Designing a minibinder for a Streptomyces metalloprotease

A protein surface that mixes greasy side chains, charges and exposed loop backbone poses a chemical problem: a binder must cover the nonpolar parts while giving polar groups partners as good as the water they lose. Here that surface belongs to a Streptomyces metalloprotease, possibly just one domain of it, and the binder is a helical chain of 68 residues. All structures and binding effects described here are computed predictions, not measurements.

Target sequence: MRIEIRRTGGFTGIERRAEVDTSGRPDAGDWHTLTEQAVATAPGTPPAGVPDGFRYQITVEDQGRSRTVYCADPRLTDEQRELITRVLKEGA

Starting binder: QSLLQKLQKLLKYFTLVGADMGRQIQTYIDTGQMKEAKLLAKKYPISKKIHKTLIKAVKRQEKIDAAQ

In silico complex, binder last:
């Protein structure tokens, strides 16, 4: 499973992109659970968010299928925030 | 529109801006983006200075209005 995060907005306007490939990882099951929880409530279209706030695009590729969902500050779920933080910190 | 009302509106705006900057700095730190955290942190003291100035201006205007 491949997870891509793109963060836009913020007061700096500096965009950030990262991705994680969970294939063959010992923690792949934990990644799968977190990802499904994070994307379950996220819309397929960009929300308005707040002025100068962070906005996120989450792309999940699994078994030849691709899903793209969106979320934005300040209305991130705990699971969305955790997934975003892990991908942006650990990914490439 | 009164001067006090205008000052109160500006104070509310800069209160929200300061809180958002602090949260975004922490977000950059949590995601390992120290360069971006540092860039935003340079702007944060300016926002706090403006906020403090507005607090003082509101308090001064409240005293002026109360004396009338």
């Amino acid at each position: 499973m491949r997870i891509e995060i793109r963060r836009t907005g913020g007061f700096t306007g500096i965009e950030r992109r990262a991705e994680v490939d969970t294939s063959g990882r010992p923690d792949a099951g934990d990644w799968h659970t977190l990802t499904e929880q994070a994307v379950a409530t996220a819309p397929g279209t960009p929300p308005a968010g707040v002025p100068d706030g962070f906005r996120y695009q989450i792309t999940v590729e699994d078994q030849g299928r691709s899903r793209t969902v969106y979320c934005a500050d300040p209305r991130l779920t705990d699971e969305q925030r955790e997934l975003i933080t892990r991908v942006l910190k650990e990914g490439a | 529109q009164s001067l006090l009302q205008k000052l109160q509106k500006l104070l509310k705006y800069f209160t929200l801006v300061g809180a958002d900057m602090g949260r975004q700095i922490q977000t950059y730190i949590d995601t390992g983006q120290m360069k971006e955290a540092k860039l935003l942190a340079k702007k944060y003291p300016i926002s706090k200075k403006i906020h403090k100035t507005l607090i003082k201006a509101v308090k001064r205007q409240e005293k002026i209005d109360a004396a009338q």

Each candidate applies swaps to the template, the best design so far, and is compared with it. Swaps always refer to binder residues. The starting binder has no reliably predicted placement on the target, so its contacts are unknown.

The first candidate combines Q24I in helix 1 with E36N in helix 2, removing an amide from one helix and a charge from the other. Carrying these swaps, the binder is probably weaker than the template. Its placement remains uncertain, so no contact explains the loss.

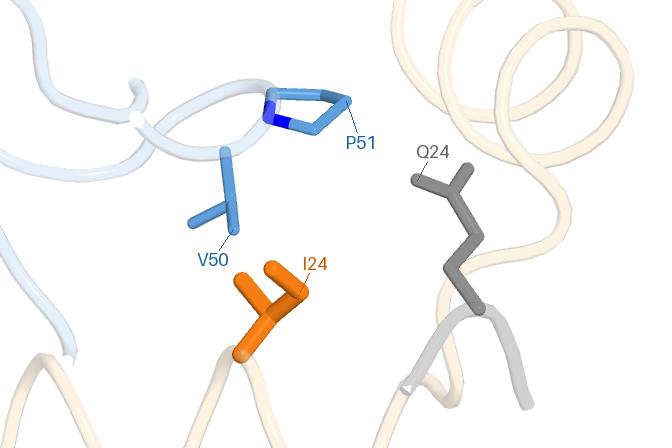
Q24I near target V50 and P51, with the old side chain gray, the new one orange and target residues blue. Throughout, dashed lines are the polar contacts of just the one model drawn; the text goes by what most predictions agree on, which may be fewer bonds.

At the same positions, Q24R adds a positive charge and E36I replaces an acid with a branched hydrocarbon. They leave the predicted hold on the target looser, again without a dependable binding geometry.

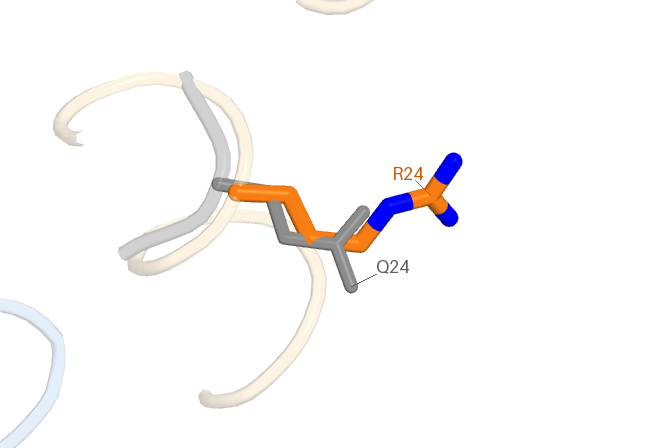
Q24R, with no target residue close enough to be drawn.

T31A removes a hydroxyl and a methyl at the end of helix 1, and is paired with E36I. Relative to the template, this makes a poorer predicted binder. The model cannot place it reliably, and neither swap can be singled out.

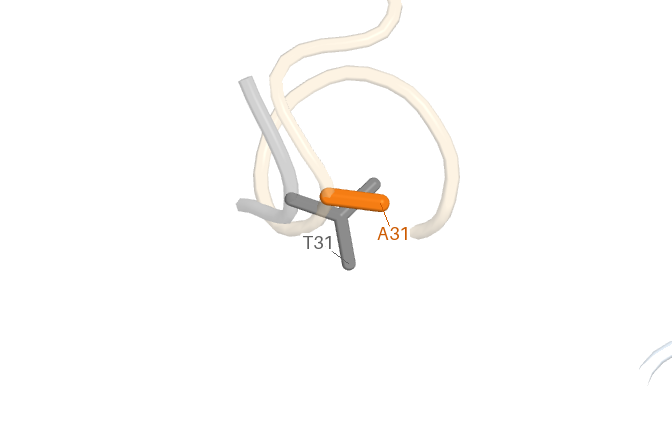
T31A, with no target residue within drawing distance.

T27I makes a helix 1 position larger and nonpolar, while D30E lengthens an acid one turn along. Applied to the template, they are predicted to disfavor binding, and the interface stays undefined.

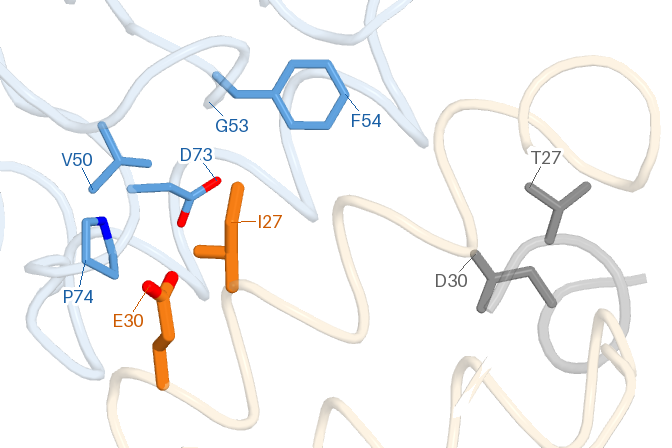
T27I and D30E with target V50, G53, F54, D73 and P74.

D20Y and Y28L add an aromatic ring at one point of helix 1 and remove one two turns later. They yield what is expected to be a looser binder, with no trustworthy contacts to say why.

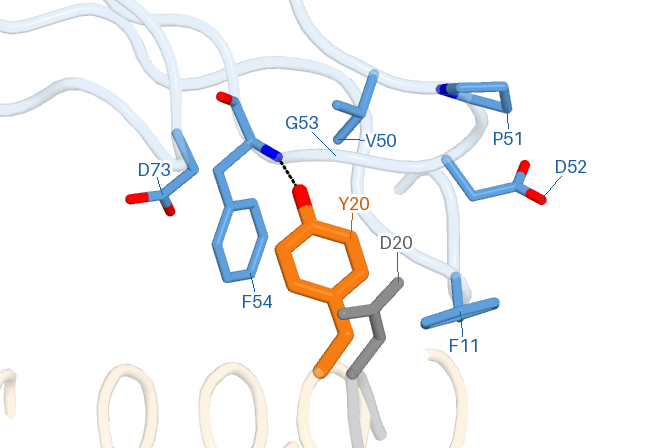
D20Y with target F11, the V50 to F54 stretch and D73.

T27V exchanges a hydroxyl for a methyl in helix 1, and E36Y puts a ring in place of the helix 2 acid. This candidate underperforms the template in the prediction and finds no settled position.

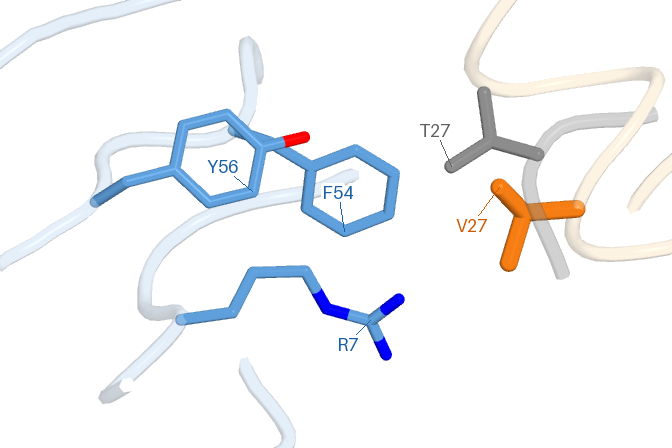
T27V with target R7, F54 and Y56.

M21F in helix 1 and L40Y in helix 2 replace flexible nonpolar side chains with rigid rings. With them, the binder is probably weaker, and how it sits is still unresolved.

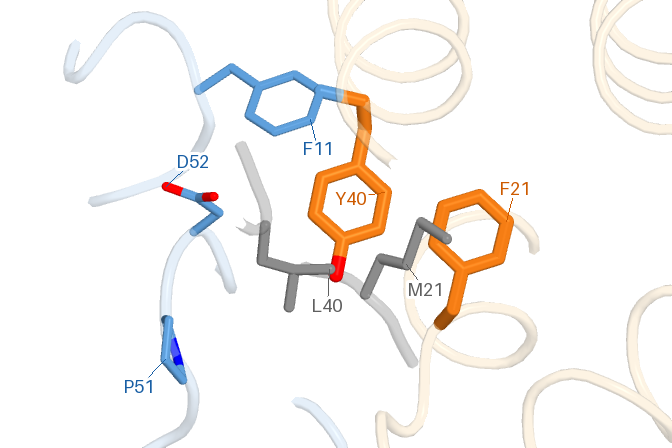
L40Y and M21F with target F11, P51 and D52.

D20S shortens and neutralizes a helix 1 acid, and L40M replaces a branched helix 2 side chain with an unbranched one. The computed hold is looser, without a clear structural explanation. The starting sequence remains the template.

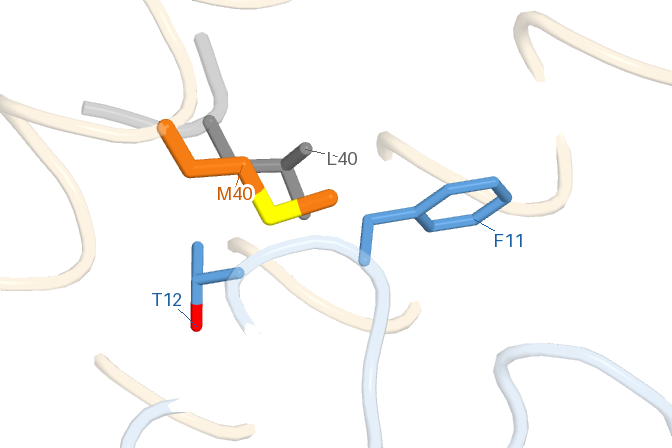
L40M with target F11 and T12.

T27V returns, now with Q33D, which places an acid in the loop between helices 1 and 2. Neither old residue has known contacts. The pair makes a far better predicted binder and becomes the template. A defined interface appears: binder V27 rests against target F54, and binder D33 forms salt bridges with target R7 and R16, also lying along R16. Valine keeps the shape of threonine without a hydroxyl to bury against a ring, and the acid suits the neighboring arginines. T27V did not help alongside E36Y, which hints that the acid matters, but neither swap is tested alone.

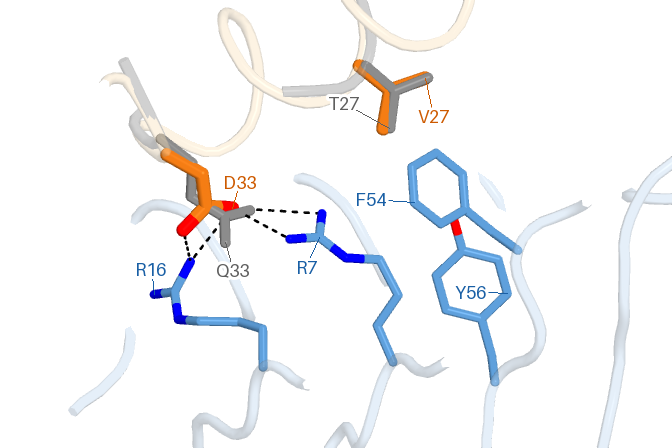
Q33D and T27V with target R7, R16, F54 and Y56.

D20P and V27L alter helix 1, where binder D20 touches target F11 and binder V27 touches target F54. Together they strongly disfavor predicted binding, and the defined placement is lost. Proline lacks the backbone NH that a helix uses and may distort this turn, while leucine may fit the space beside F54 less well than valine. Either could be responsible.

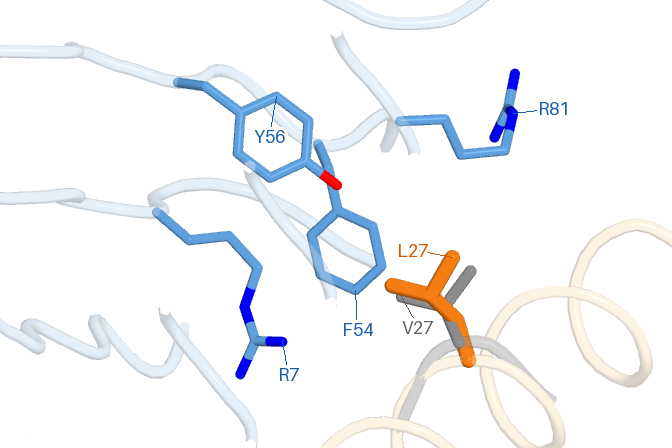
V27L with target R7, F54, Y56 and R81.

R23Y replaces the helix 1 arginine that pairs with target D73, and D33H replaces the loop acid that pairs with target R7 and R16. The swaps yield a much looser binder in the model, with no reliable placement. Tyrosine and a mostly neutral histidine cannot reproduce those salt bridges, so lost charge pairing is a likely cause.

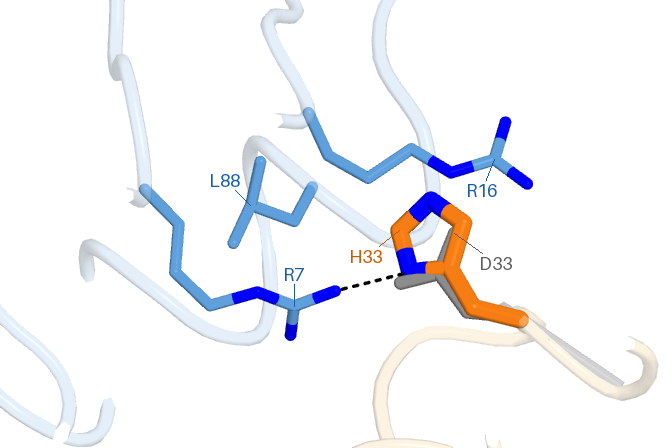
D33H with target R7, R16 and L88.

G22P in helix 1 and S47V in helix 2 change residues that have no persistent contact with the target. This candidate outperforms the template by a large predicted margin and replaces it. Neither new side chain makes a steady contact either, but binder E36 and L40 now lie against target T12. The swaps may shift the helices so that helix 2 meets this target loop more closely. That is only an inference, and a gain with proline inside a helix is too unusual to treat as a rule.

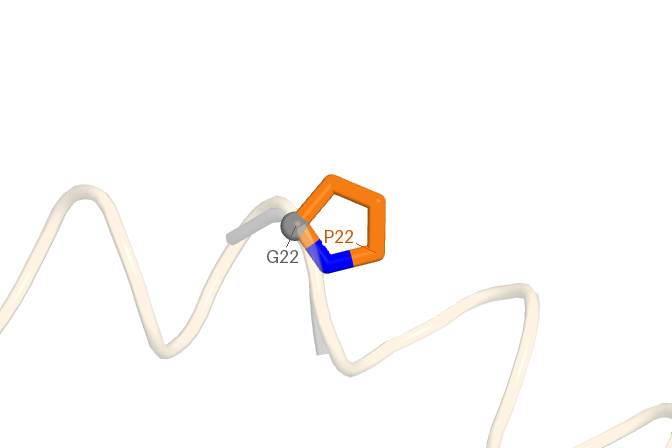
G22P, with no target residue near enough to be shown.

D20F and M21I change adjacent helix 1 residues that both touch target F11. Carrying them, the binder is probably much weaker. Binder I21 still meets F11, but F20 only grazes target V50. Binder L39 gains contact with target T12 while binder E36 loses it. Also gone are the salt bridge from binder R23 to target D73 and the hydrogen bond from binder T31 to the backbone of target R16. Such scattered changes suggest that the new shapes shift the whole binder, and the added ring finds little to cover in return.

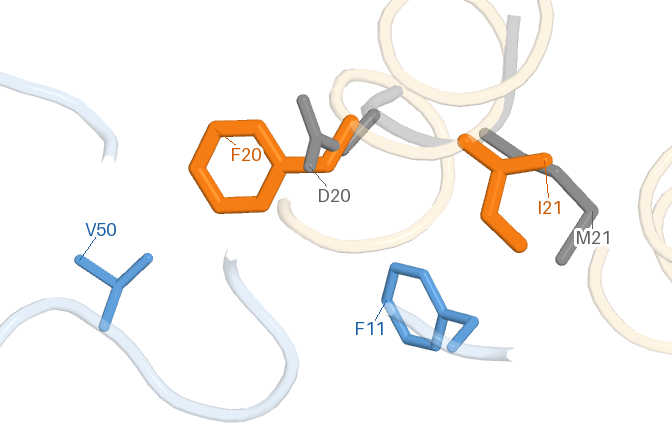
M21I and D20F with target F11 and V50.

R23E reverses the charge of a helix 1 residue that pairs with target D73 but also sits near the positive target R81. It comes with L39V, at a helix 2 position that just brushes target T12. The swaps leave the predicted hold looser, and neither new residue keeps a steady contact. Glutamate would relieve repulsion from R81, but facing D73 with another acid plausibly costs more.

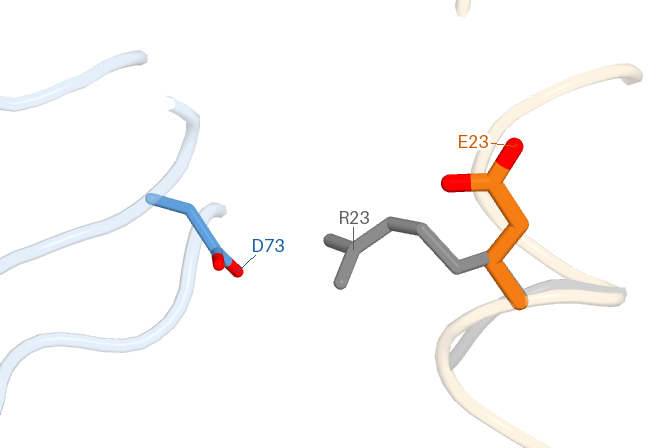
R23E with target D73.

Q24E and L40I come next. In helix 1, binder Q24 lies against target G10, F11 and F54 and hydrogen bonds to the backbone of F11 and D52. In helix 2, binder L40 covers target F11 and T12. These modest-looking swaps make a far poorer predicted binder that can no longer be placed with confidence. Glutamate cannot donate hydrogen bonds as an amide does, and would bring a charge into an enclosed spot near target D52. Isoleucine branches closer to the backbone than leucine and may also fit poorly.

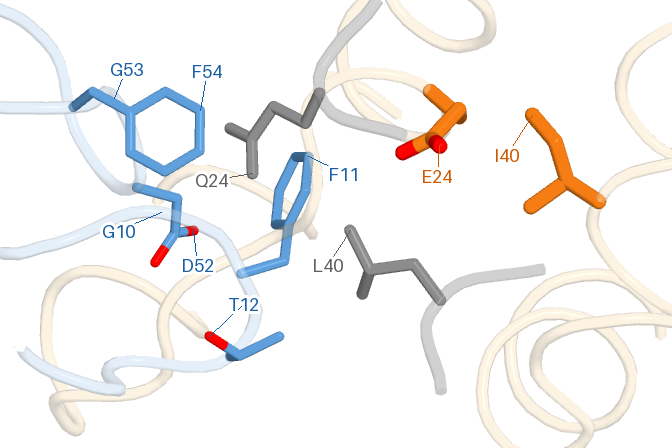
Q24E and L40I, overlaid on the template's pose, with target G10 to T12 and D52 to F54.

E36F is paired with L40I in helix 2, where binder E36 rests on target T12 and I14, and binder L40 on target F11 and T12. They are predicted to disfavor binding strongly, and the placement again becomes uncertain. The ring may crowd the target loop. L40I is shared with the previous candidate, which makes it suspect without isolating its effect.

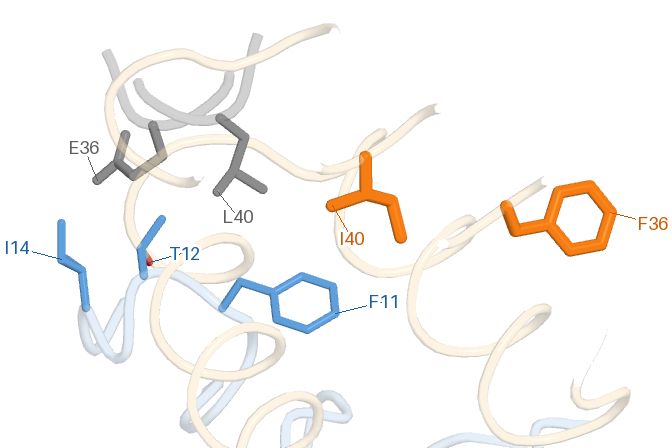
E36F and L40I, overlaid on the template's pose, with target F11, T12 and I14.

D33E lengthens the loop acid that bridges target R7 and R16, and L39D puts an acid at the helix 2 position that skims target T12. They yield a tighter predicted binder, which becomes the template. Binder E33 keeps the salt bridges and the packing against R16, while D39 has no lasting contact. In helix 1, binder Y13 now meets target P51 and D52, and binder L16 meets P51. Binder D20 and Q24 lose their packing on target F11, and binder R23 loses its salt bridge to target D73. The longer acid may let the binder settle toward P51 while staying paired with the arginines, though L39D could also contribute.

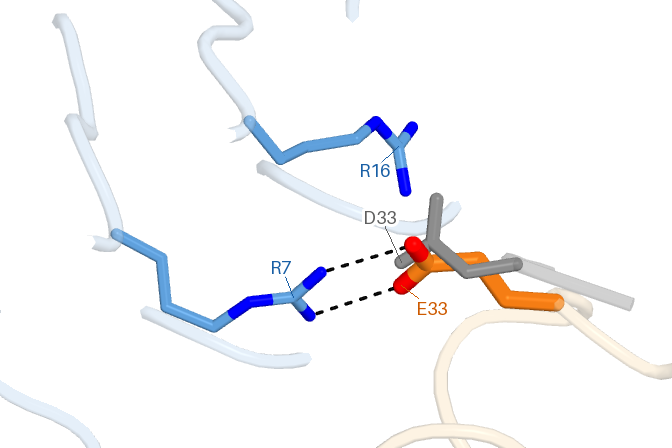
D33E with target R7 and R16.

That candidate is the best design overall, with a confidently modelled interface and far better predicted binding than the start. It carries G22P, T27V, Q33E (by way of aspartate), L39D and S47V.

Final binder: QSLLQKLQKLLKYFTLVGADMPRQIQVYIDTGEMKEAKDLAKKYPIVKKIHKTLIKAVKRQEKIDAAQ

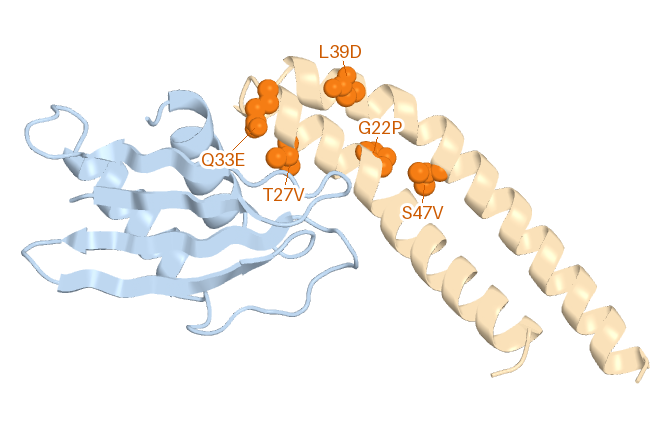
The whole final complex, with the target pale blue, the binder pale orange and side chains that differ from the start as orange spheres.

The predictions favor a binder that combines close nonpolar packing with well-placed polar groups, although paired swaps leave individual contributions uncertain. Target F11 is surrounded by binder V17, M21, L40, V47 and K43, all of which offer aliphatic carbon. Target P51 is covered by binder Y13, L16 and V17, with Y13 also hydrogen bonding to target D52. Target F54 takes a compact nonpolar residue at binder position 27, along with binder Y28, which also lies against target R7 and hydrogen bonds to target T12. Binder T31 rests on target L88.

On the polar side, the models favor an acid at binder position 33 for target R7 and R16, and a neutral glutamine at 24 for the backbone of target F11 and D52. Arginine at 23 packs against target D73 and P74, though its salt bridge appears dispensable. The swaps to avoid, on this predicted evidence, are those found in losing pairs: an acid at 23 or 24, tyrosine at 23, histidine at 33, proline at 20, aromatic rings at 20 or 36, leucine at 27, and isoleucine at 21 or 40.